# Nanobody variants against a coil containing protein

The surface this nanobody covers on its target, a coil containing protein, is mostly helical and mixes nonpolar side chains with polar and acidic ones. All structures and effects on binding described here come from computer modelling, with none measured.

Target sequence: MATEIKGESMIKVDLQKAKALAHGVRRAKRTEKFAPLDIKATIPGEAVEAENQRQVIRETDQAAQLLIDDAVDVDELKQTLNSL

Starting nanobody: EVQLLESGGGEVQPGGSLRLSCAASGFTFSSYALSWYRQAPGKQREWVSIISPRGSTNYAESVKGRFTISRDNAKNTLYLQMSSLRAEDTAVYYCARGKGSGEALDDGDNGYWGQGTLVTVKP

The two are predicted to dock like this:
Amino acid sequence: MATEIKGESMIKVDLQKAKALAHGVRRAKRTEKFAPLDIKATIPGEAVEAENQRQVIRETDQAAQLLIDDAVDVDELKQTLNSL
Amino acid sequence: EVQLLESGGGEVQPGGSLRLSCAASGFTFSSYALSWYRQAPGKQREWVSIISPRGSTNYAESVKGRFTISRDNAKNTLYLQMSSLRAEDTAVYYCARGKGSGEALDDGDNGYWGQGTLVTVKP
């Protein structure tokens, strides 16, 4: 939701909704990244590297979750999602 | 020019403590999230912790409860207080800033990194 072009008090209400949508996007991107690695994790010889890559994705997701929760405007939310 | 300079590394015994510092310059420190990463020999670099511009924190599960990230915006300095250190914490520790003010820094992206400080946990 484009809350930066609206008034101040309405921006706060819109920001909570924008955060909820941003978490939805974050979770969807995480799922997309996990899908091929979940398959590789079942293959002997590929499982260790696949698990290492899944751990990087979890860590990036944890950082993004915090930045979304802490954001004070839509621009910060967009920057976080674009970094995923 | 953005600069990040880590210090405070050294040798400690298992169970010991160290405090790492990261002196920052060349940007408005208080406006950026900052992170610690570490890289052990022969391993890929891993995220350790992040602190938001407003002081909210998160940690990798492997360090949660043992490490504390903090910032002093008046001194443009990021800290990592490490306690209950273990052999697996041996690594070069890096502080990092994302490219934009709200960006999470992921592995290998266009962010800013220090040169690192070595932490060695020895018996």

Residues are numbered sequentially along each chain, without an antibody numbering scheme. Every replacement is in the binder, and each design is compared with the reference, the best design so far, initially the starting nanobody.

## Design 1

Q: Ser52 in CDR2 sits against target Asp70 and hydrogen-bonds to it. What does p.Ser52Lys do?

A: It is predicted to destabilize the complex greatly and is dropped. No reliable binding pose emerges. Although its charge complements aspartate, lysine is probably too long for this spot.

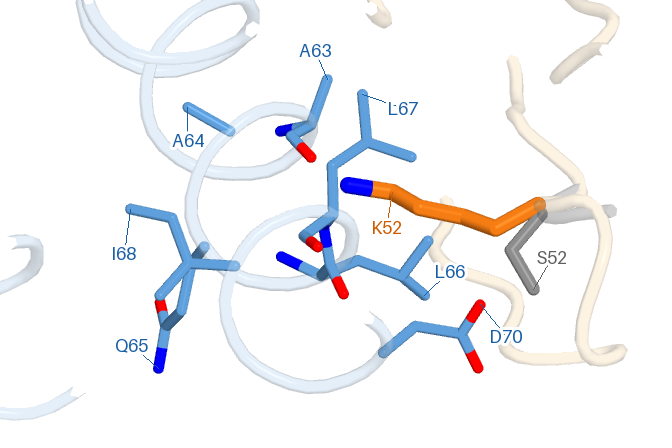
Overlay of p.Ser52Lys on the reference pose near target Leu66, Leu67 and Asp70, with the old side chain gray, the new one orange and target residues blue. In every panel, a dashed line is a polar contact in that particular model; a bond that most other predictions lack is treated as absent in the text.

## Design 2

Q: Tyr59 in CDR2 only grazes target Gln62. How does p.Tyr59Ile fare?

A: Predicted stability is about the same, so the reference stands. Isoleucine also grazes Gln62, while binder Glu103 loses its packing against target Gln79. The aromatic ring seems to contribute little.

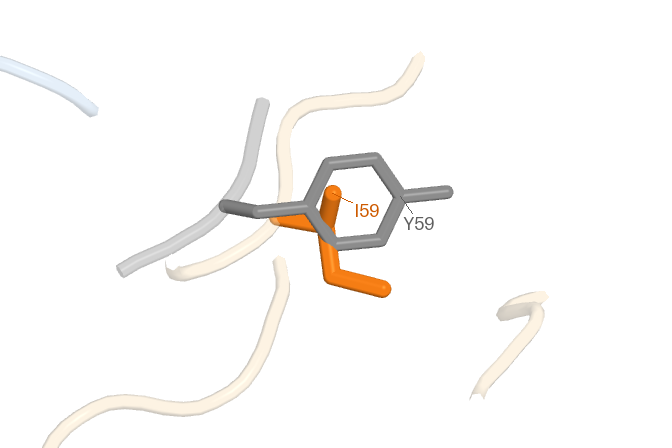
The site of p.Tyr59Ile, with no target residue near enough to draw.

## Design 3

Q: Ser56 in CDR2 touches target Leu66 and hydrogen-bonds to target Asp70. What follows from p.Ser56Arg?

A: Strong destabilization is predicted, and serine stays. The binder cannot be placed with confidence, suggesting that a long, charged side chain is a poor substitute for the compact hydroxyl.

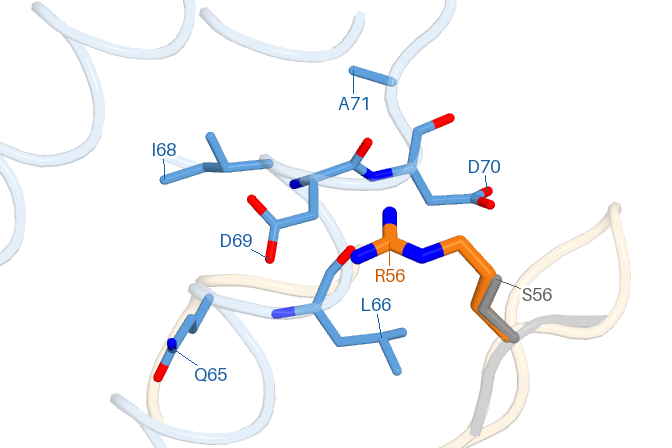
Overlay of p.Ser56Arg on the reference pose beside target Leu66, Asp69 and Asp70.

## Design 4

Q: Asn58 in CDR2 rests against target Leu66. What is the effect of p.Asn58Trp?

A: The replacement is predicted to destabilize the complex severely and is set aside. The pose becomes uncertain. Tryptophan can pack well with leucine, but may lack the room here.

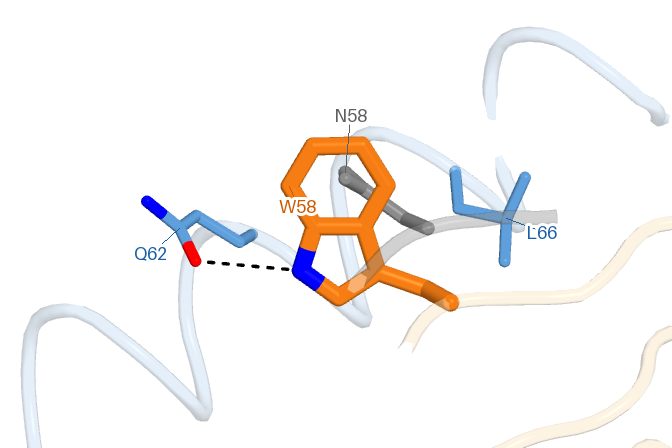
The site of p.Asn58Trp with target Gln62 and Leu66.

## Design 5

Q: Arg54 in CDR2 forms salt bridges with target Asp70 and Glu76, hydrogen-bonds to the Asp70 backbone, and lies against target Asp70 and Val72. What happens with p.Arg54Tyr?

A: The complex is predicted to be much less stable, so arginine remains. No dependable pose is found, plausibly because neutral tyrosine cannot form either salt bridge.

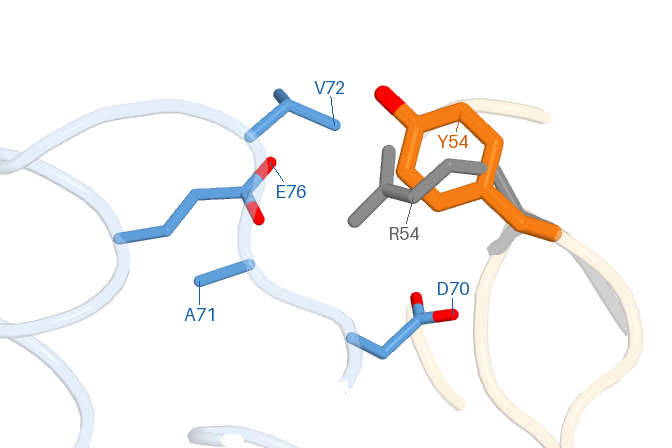
Overlay of p.Arg54Tyr on the reference pose near target Asp70, Val72 and Glu76.

## Design 6

Q: How does p.Ser52Met, which replaces a CDR2 hydrogen-bond partner of target Asp70, compare with the reference?

A: It is predicted to destabilize the complex sharply and is discarded. As with lysine, the pose is unresolved. Methionine is uncharged, so added size or the missing hydroxyl is the likely shared problem.

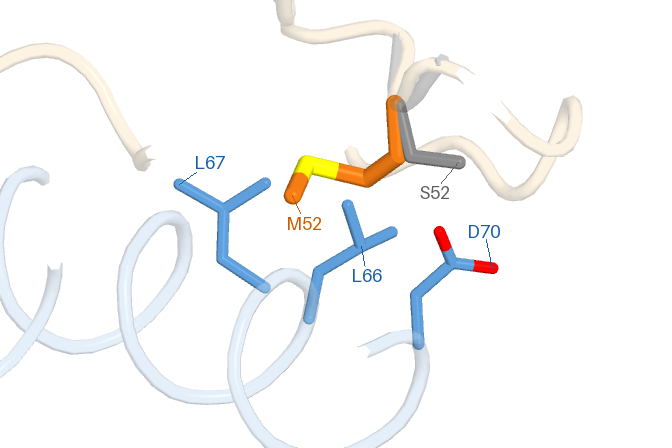
Overlay of p.Ser52Met on the reference pose with target Leu66, Leu67 and Asp70.

## Design 7

Q: Ala104 in CDR3 hydrogen-bonds through its backbone to target Ser83. What does p.Ala104Val do?

A: It is predicted to stabilize the complex greatly, and this design becomes the reference. Valine keeps the backbone bond and adds packing against target Thr60, Ala63 and Ala64. Its two extra methyl groups probably fill space left by these small helix residues.

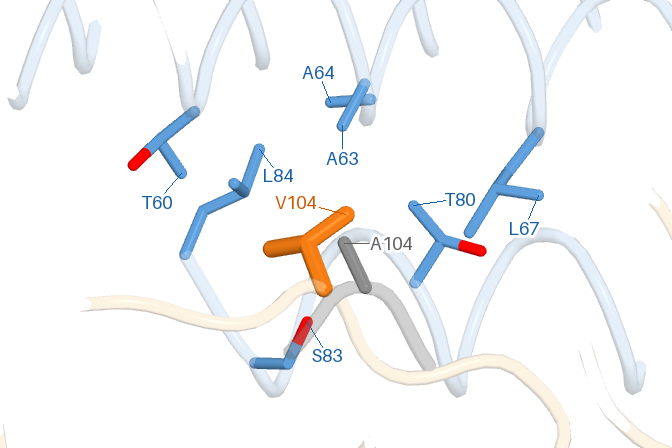
The site of p.Ala104Val among target Thr60, Ala63, Ala64 and Ser83.

## Design 8

Q: Binder Ser56 still touches target Leu66 and hydrogen-bonds to target Asp70. What comes of p.Ser56Tyr?

A: A large destabilization is predicted, leaving the reference unchanged. Tyrosine leans on Asp70 but loses the hydrogen bond and the Leu66 contact. Binder Gln44 also loses its bond to target Asn52, and binder Ile50 its packing on target Leu67. The ring may displace the binder, at a cost outweighing the separation of like charges on binder Glu46 and target Glu59.

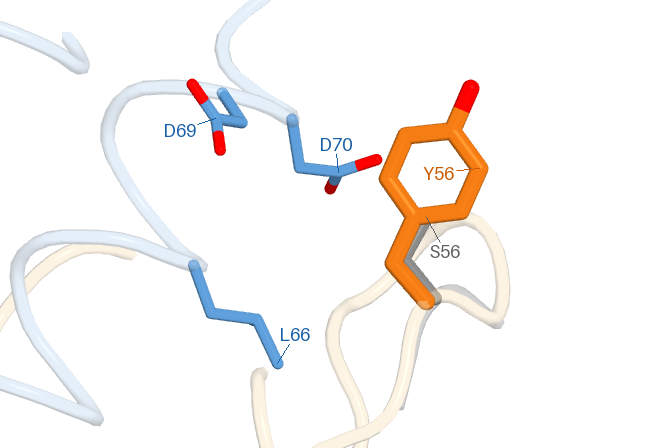
The site of p.Ser56Tyr beside target Leu66, Asp69 and Asp70.

## Design 9

Q: In the current reference, binder Asn58 only brushes target Gln62 and Leu66. How does p.Asn58Tyr fare?

A: Tyrosine is predicted to destabilize the complex heavily and is not kept. It gives no trustworthy pose. Together with tryptophan, this suggests that even a lightly engaged position can exclude large rings.

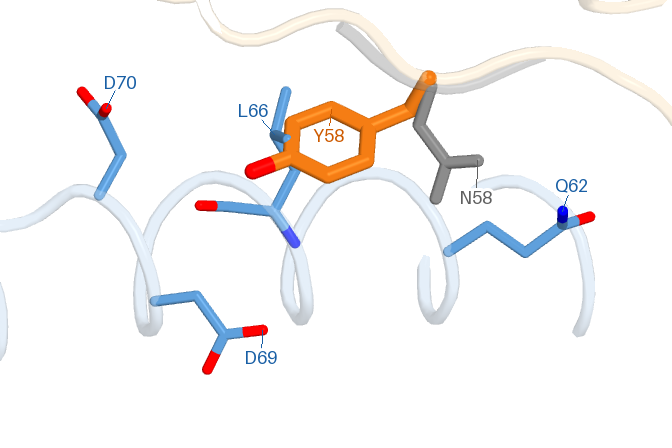
Overlay of p.Asn58Tyr on the reference pose near target Gln62 and Leu66.

## Design 10

Q: Binder Arg54 pairs with target Asp70 and Glu76 and touches target Val72. What follows from p.Arg54Asn?

A: Predicted stability falls steeply, and arginine is retained. The binder adopts a different pose, with Asn54 against target Glu51. Arginine's charge and reach apparently help hold CDR2 in place.

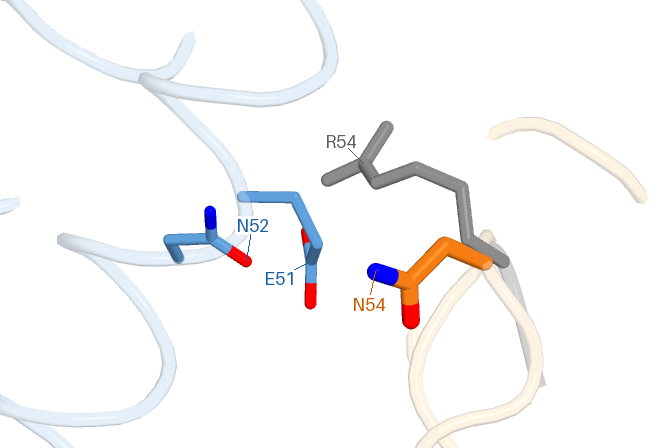
The site of p.Arg54Asn near target Glu51 and Asn52, with the reference binder laid onto the new pose.

## Design 11

Q: Ser101 in CDR3 hydrogen-bonds to target Gln79. What is the effect of p.Ser101Pro?

A: It is predicted to stabilize the complex and joins Val104 in the reference. Proline gives up the hydrogen bond and only skims Gln79, so the contacts do not explain the gain. Its restricted backbone may favor the loop's bound shape.

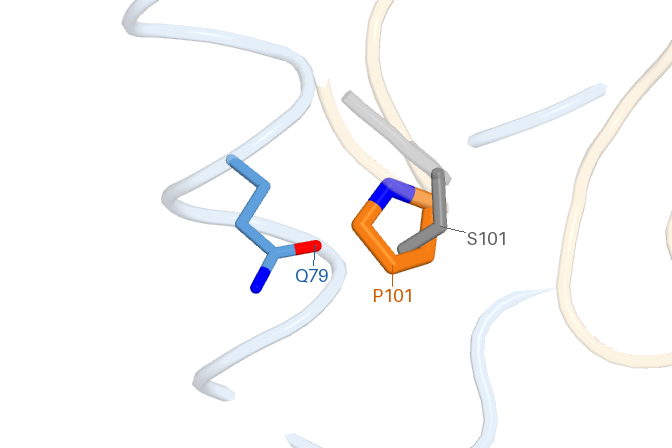
The site of p.Ser101Pro beside target Gln79.

## Design 12

Q: Binder Val104 nestles against target Thr60, Ala63, Ala64 and Ser83, with a backbone bond to the last. What happens with p.Val104Ser?

A: Serine is predicted to destabilize the complex greatly, so valine stays. Ser104 makes no lasting contact and the pose shifts. Binder Trp47 loses its bond to target Glu59 and its packing on target Gln62, while binder Asn58 loses a bond to the Gln62 backbone. Nonpolar packing at position 104 seems to steady the wider interface.

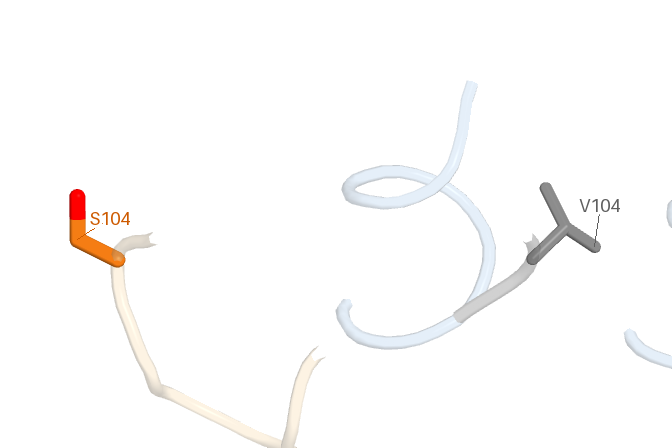
The site of p.Val104Ser, with the reference binder laid onto the new pose and no target residue near enough to draw.

## Design 13

Q: Glu103 in CDR3 lies against target Ser83. What does the charge reversal p.Glu103Arg do?

A: Predicted stability is essentially unchanged, and the reference stands. Arginine keeps the Ser83 contact, though binder Gly102 loses its backbone bond to target Gln79. Charge appears to matter little here.

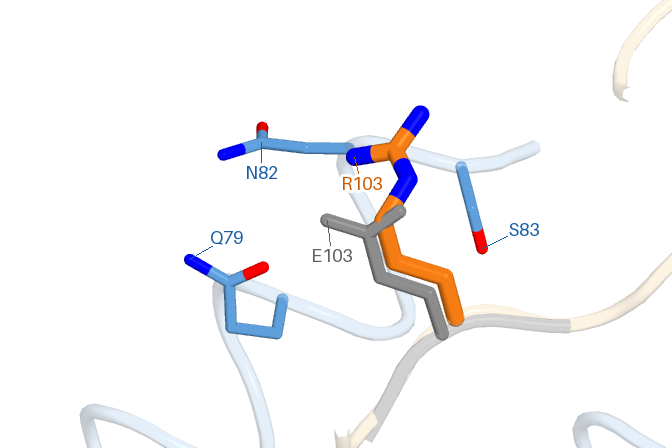
The site of p.Glu103Arg with target Gln79, Asn82 and Ser83.

## Design 14

Q: Thr57 in CDR2 makes glancing contact with target Leu66. How does p.Thr57Asp fare?

A: The predicted effect is about neutral, so it is not carried forward. Aspartate touches Leu66 just as lightly, and binder Asp107 gains contact with target Val56. Position 57 is probably peripheral.

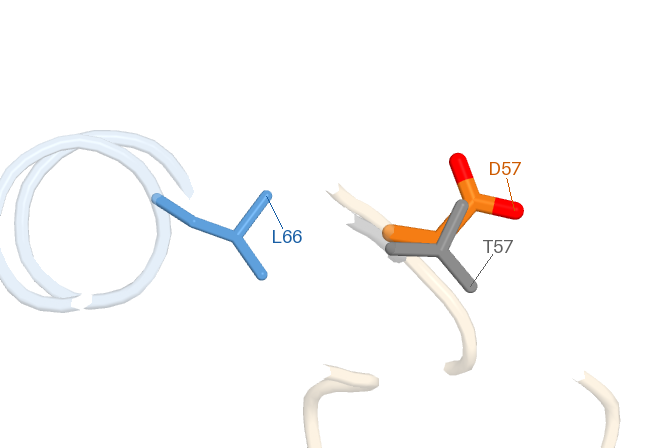
The site of p.Thr57Asp near target Leu66.

## Design 15

Q: Binder Ser52 remains tucked against target Asp70 and hydrogen-bonded to it. What comes of p.Ser52Arg?

A: Arginine is predicted to destabilize the complex severely and is rejected. Like lysine and methionine, it yields no convincing pose, reinforcing the inference that this site needs a small hydrogen-bond donor.

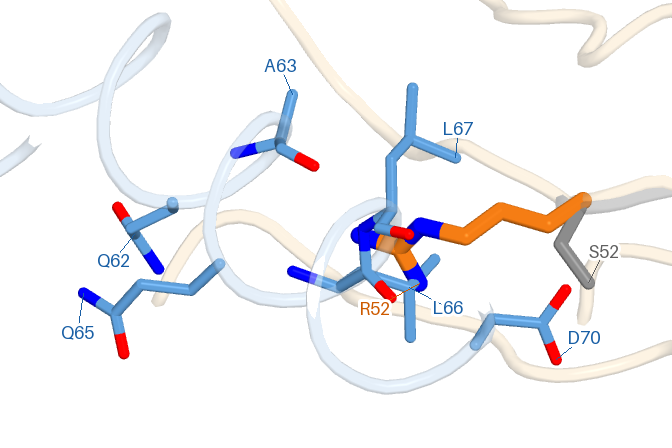
Overlay of p.Ser52Arg on the reference pose near target Leu66, Leu67 and Asp70.

## Design 16

Q: Binder Ser56 meets target Leu66 and hydrogen-bonds to target Asp70. What follows from p.Ser56Ile?

A: It is predicted to destabilize the complex, and serine stays. Isoleucine touches both residues without the hydrogen bond. Binder Trp47 and Asn58 lose contacts with target Gln62, as does binder Ile50 with target Leu67. Nonpolar bulk apparently cannot make up for the hydroxyl.

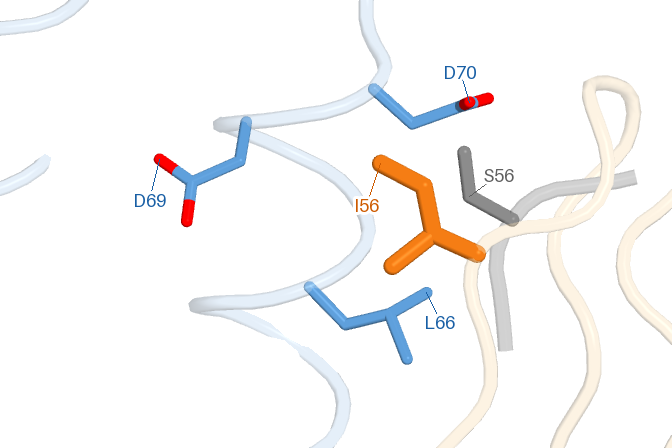
The site of p.Ser56Ile beside target Leu66, Asp69 and Asp70.

## Design 17

Q: Gly102 in CDR3 makes backbone hydrogen bonds to target Gln79 and Thr80. What does p.Gly102Leu do?

A: Leucine is predicted to stabilize the complex and enters the reference. It keeps only the Thr80 bond but packs against target Glu76 and Gln79. Elsewhere, binder Asp107 gains contact with target Val56, and binder Arg54 loses packing on target Asp70 while keeping its salt bridges. The surface leucine covers probably outweighs these losses.

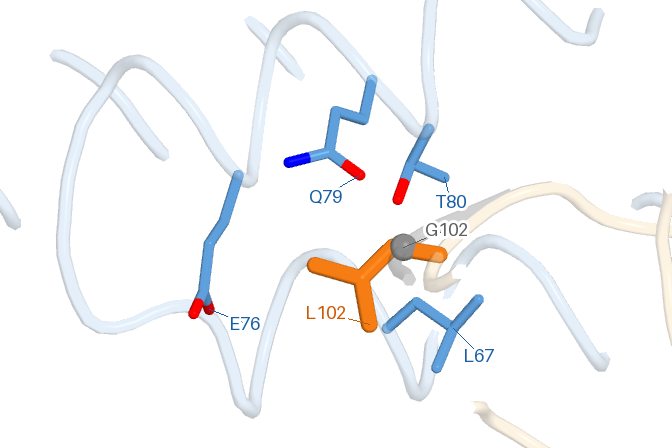
The site of p.Gly102Leu among target Leu67, Glu76, Gln79 and Thr80.

## What the target wants

The best design overall is p.Ser101Pro + p.Gly102Leu + p.Ala104Val. It has a confidently modelled interface and is predicted to form a far more stable complex than the starting nanobody.

Final sequence: EVQLLESGGGEVQPGGSLRLSCAASGFTFSSYALSWYRQAPGKQREWVSIISPRGSTNYAESVKGRFTISRDNAKNTLYLQMSSLRAEDTAVYYCARGKGPLEVLDDGDNGYWGQGTLVTVKP

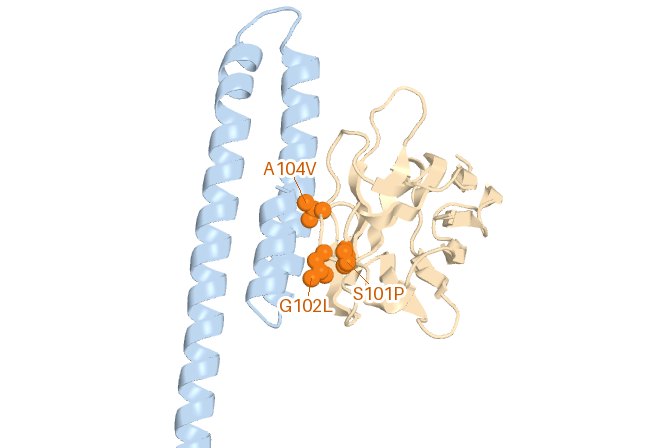
The whole final complex, with the target pale blue, the binder pale orange and the side chains that differ from the start as orange spheres.

In CDR2, the predictions favor a polar grip on target Asp70: small hydroxyl side chains at binder positions 52 and 56, and arginine at 54, which also reaches target Glu76. Binder Trp47 and Ile50 add packing along the target helix, though neither was varied.

In CDR3, they favor valine at 104 against target Thr60, Ala63 and Ala64, leucine at 102 against target Glu76 and Gln79, and proline at 101. Binder positions 57, 59 and 103 each tolerate the one replacement tried, without benefit.

The predictions argue against larger side chains at binder positions 52 and 56, even positively charged ones, as well as neutral residues at 54, large aromatic rings at 58 and a small polar residue at 104.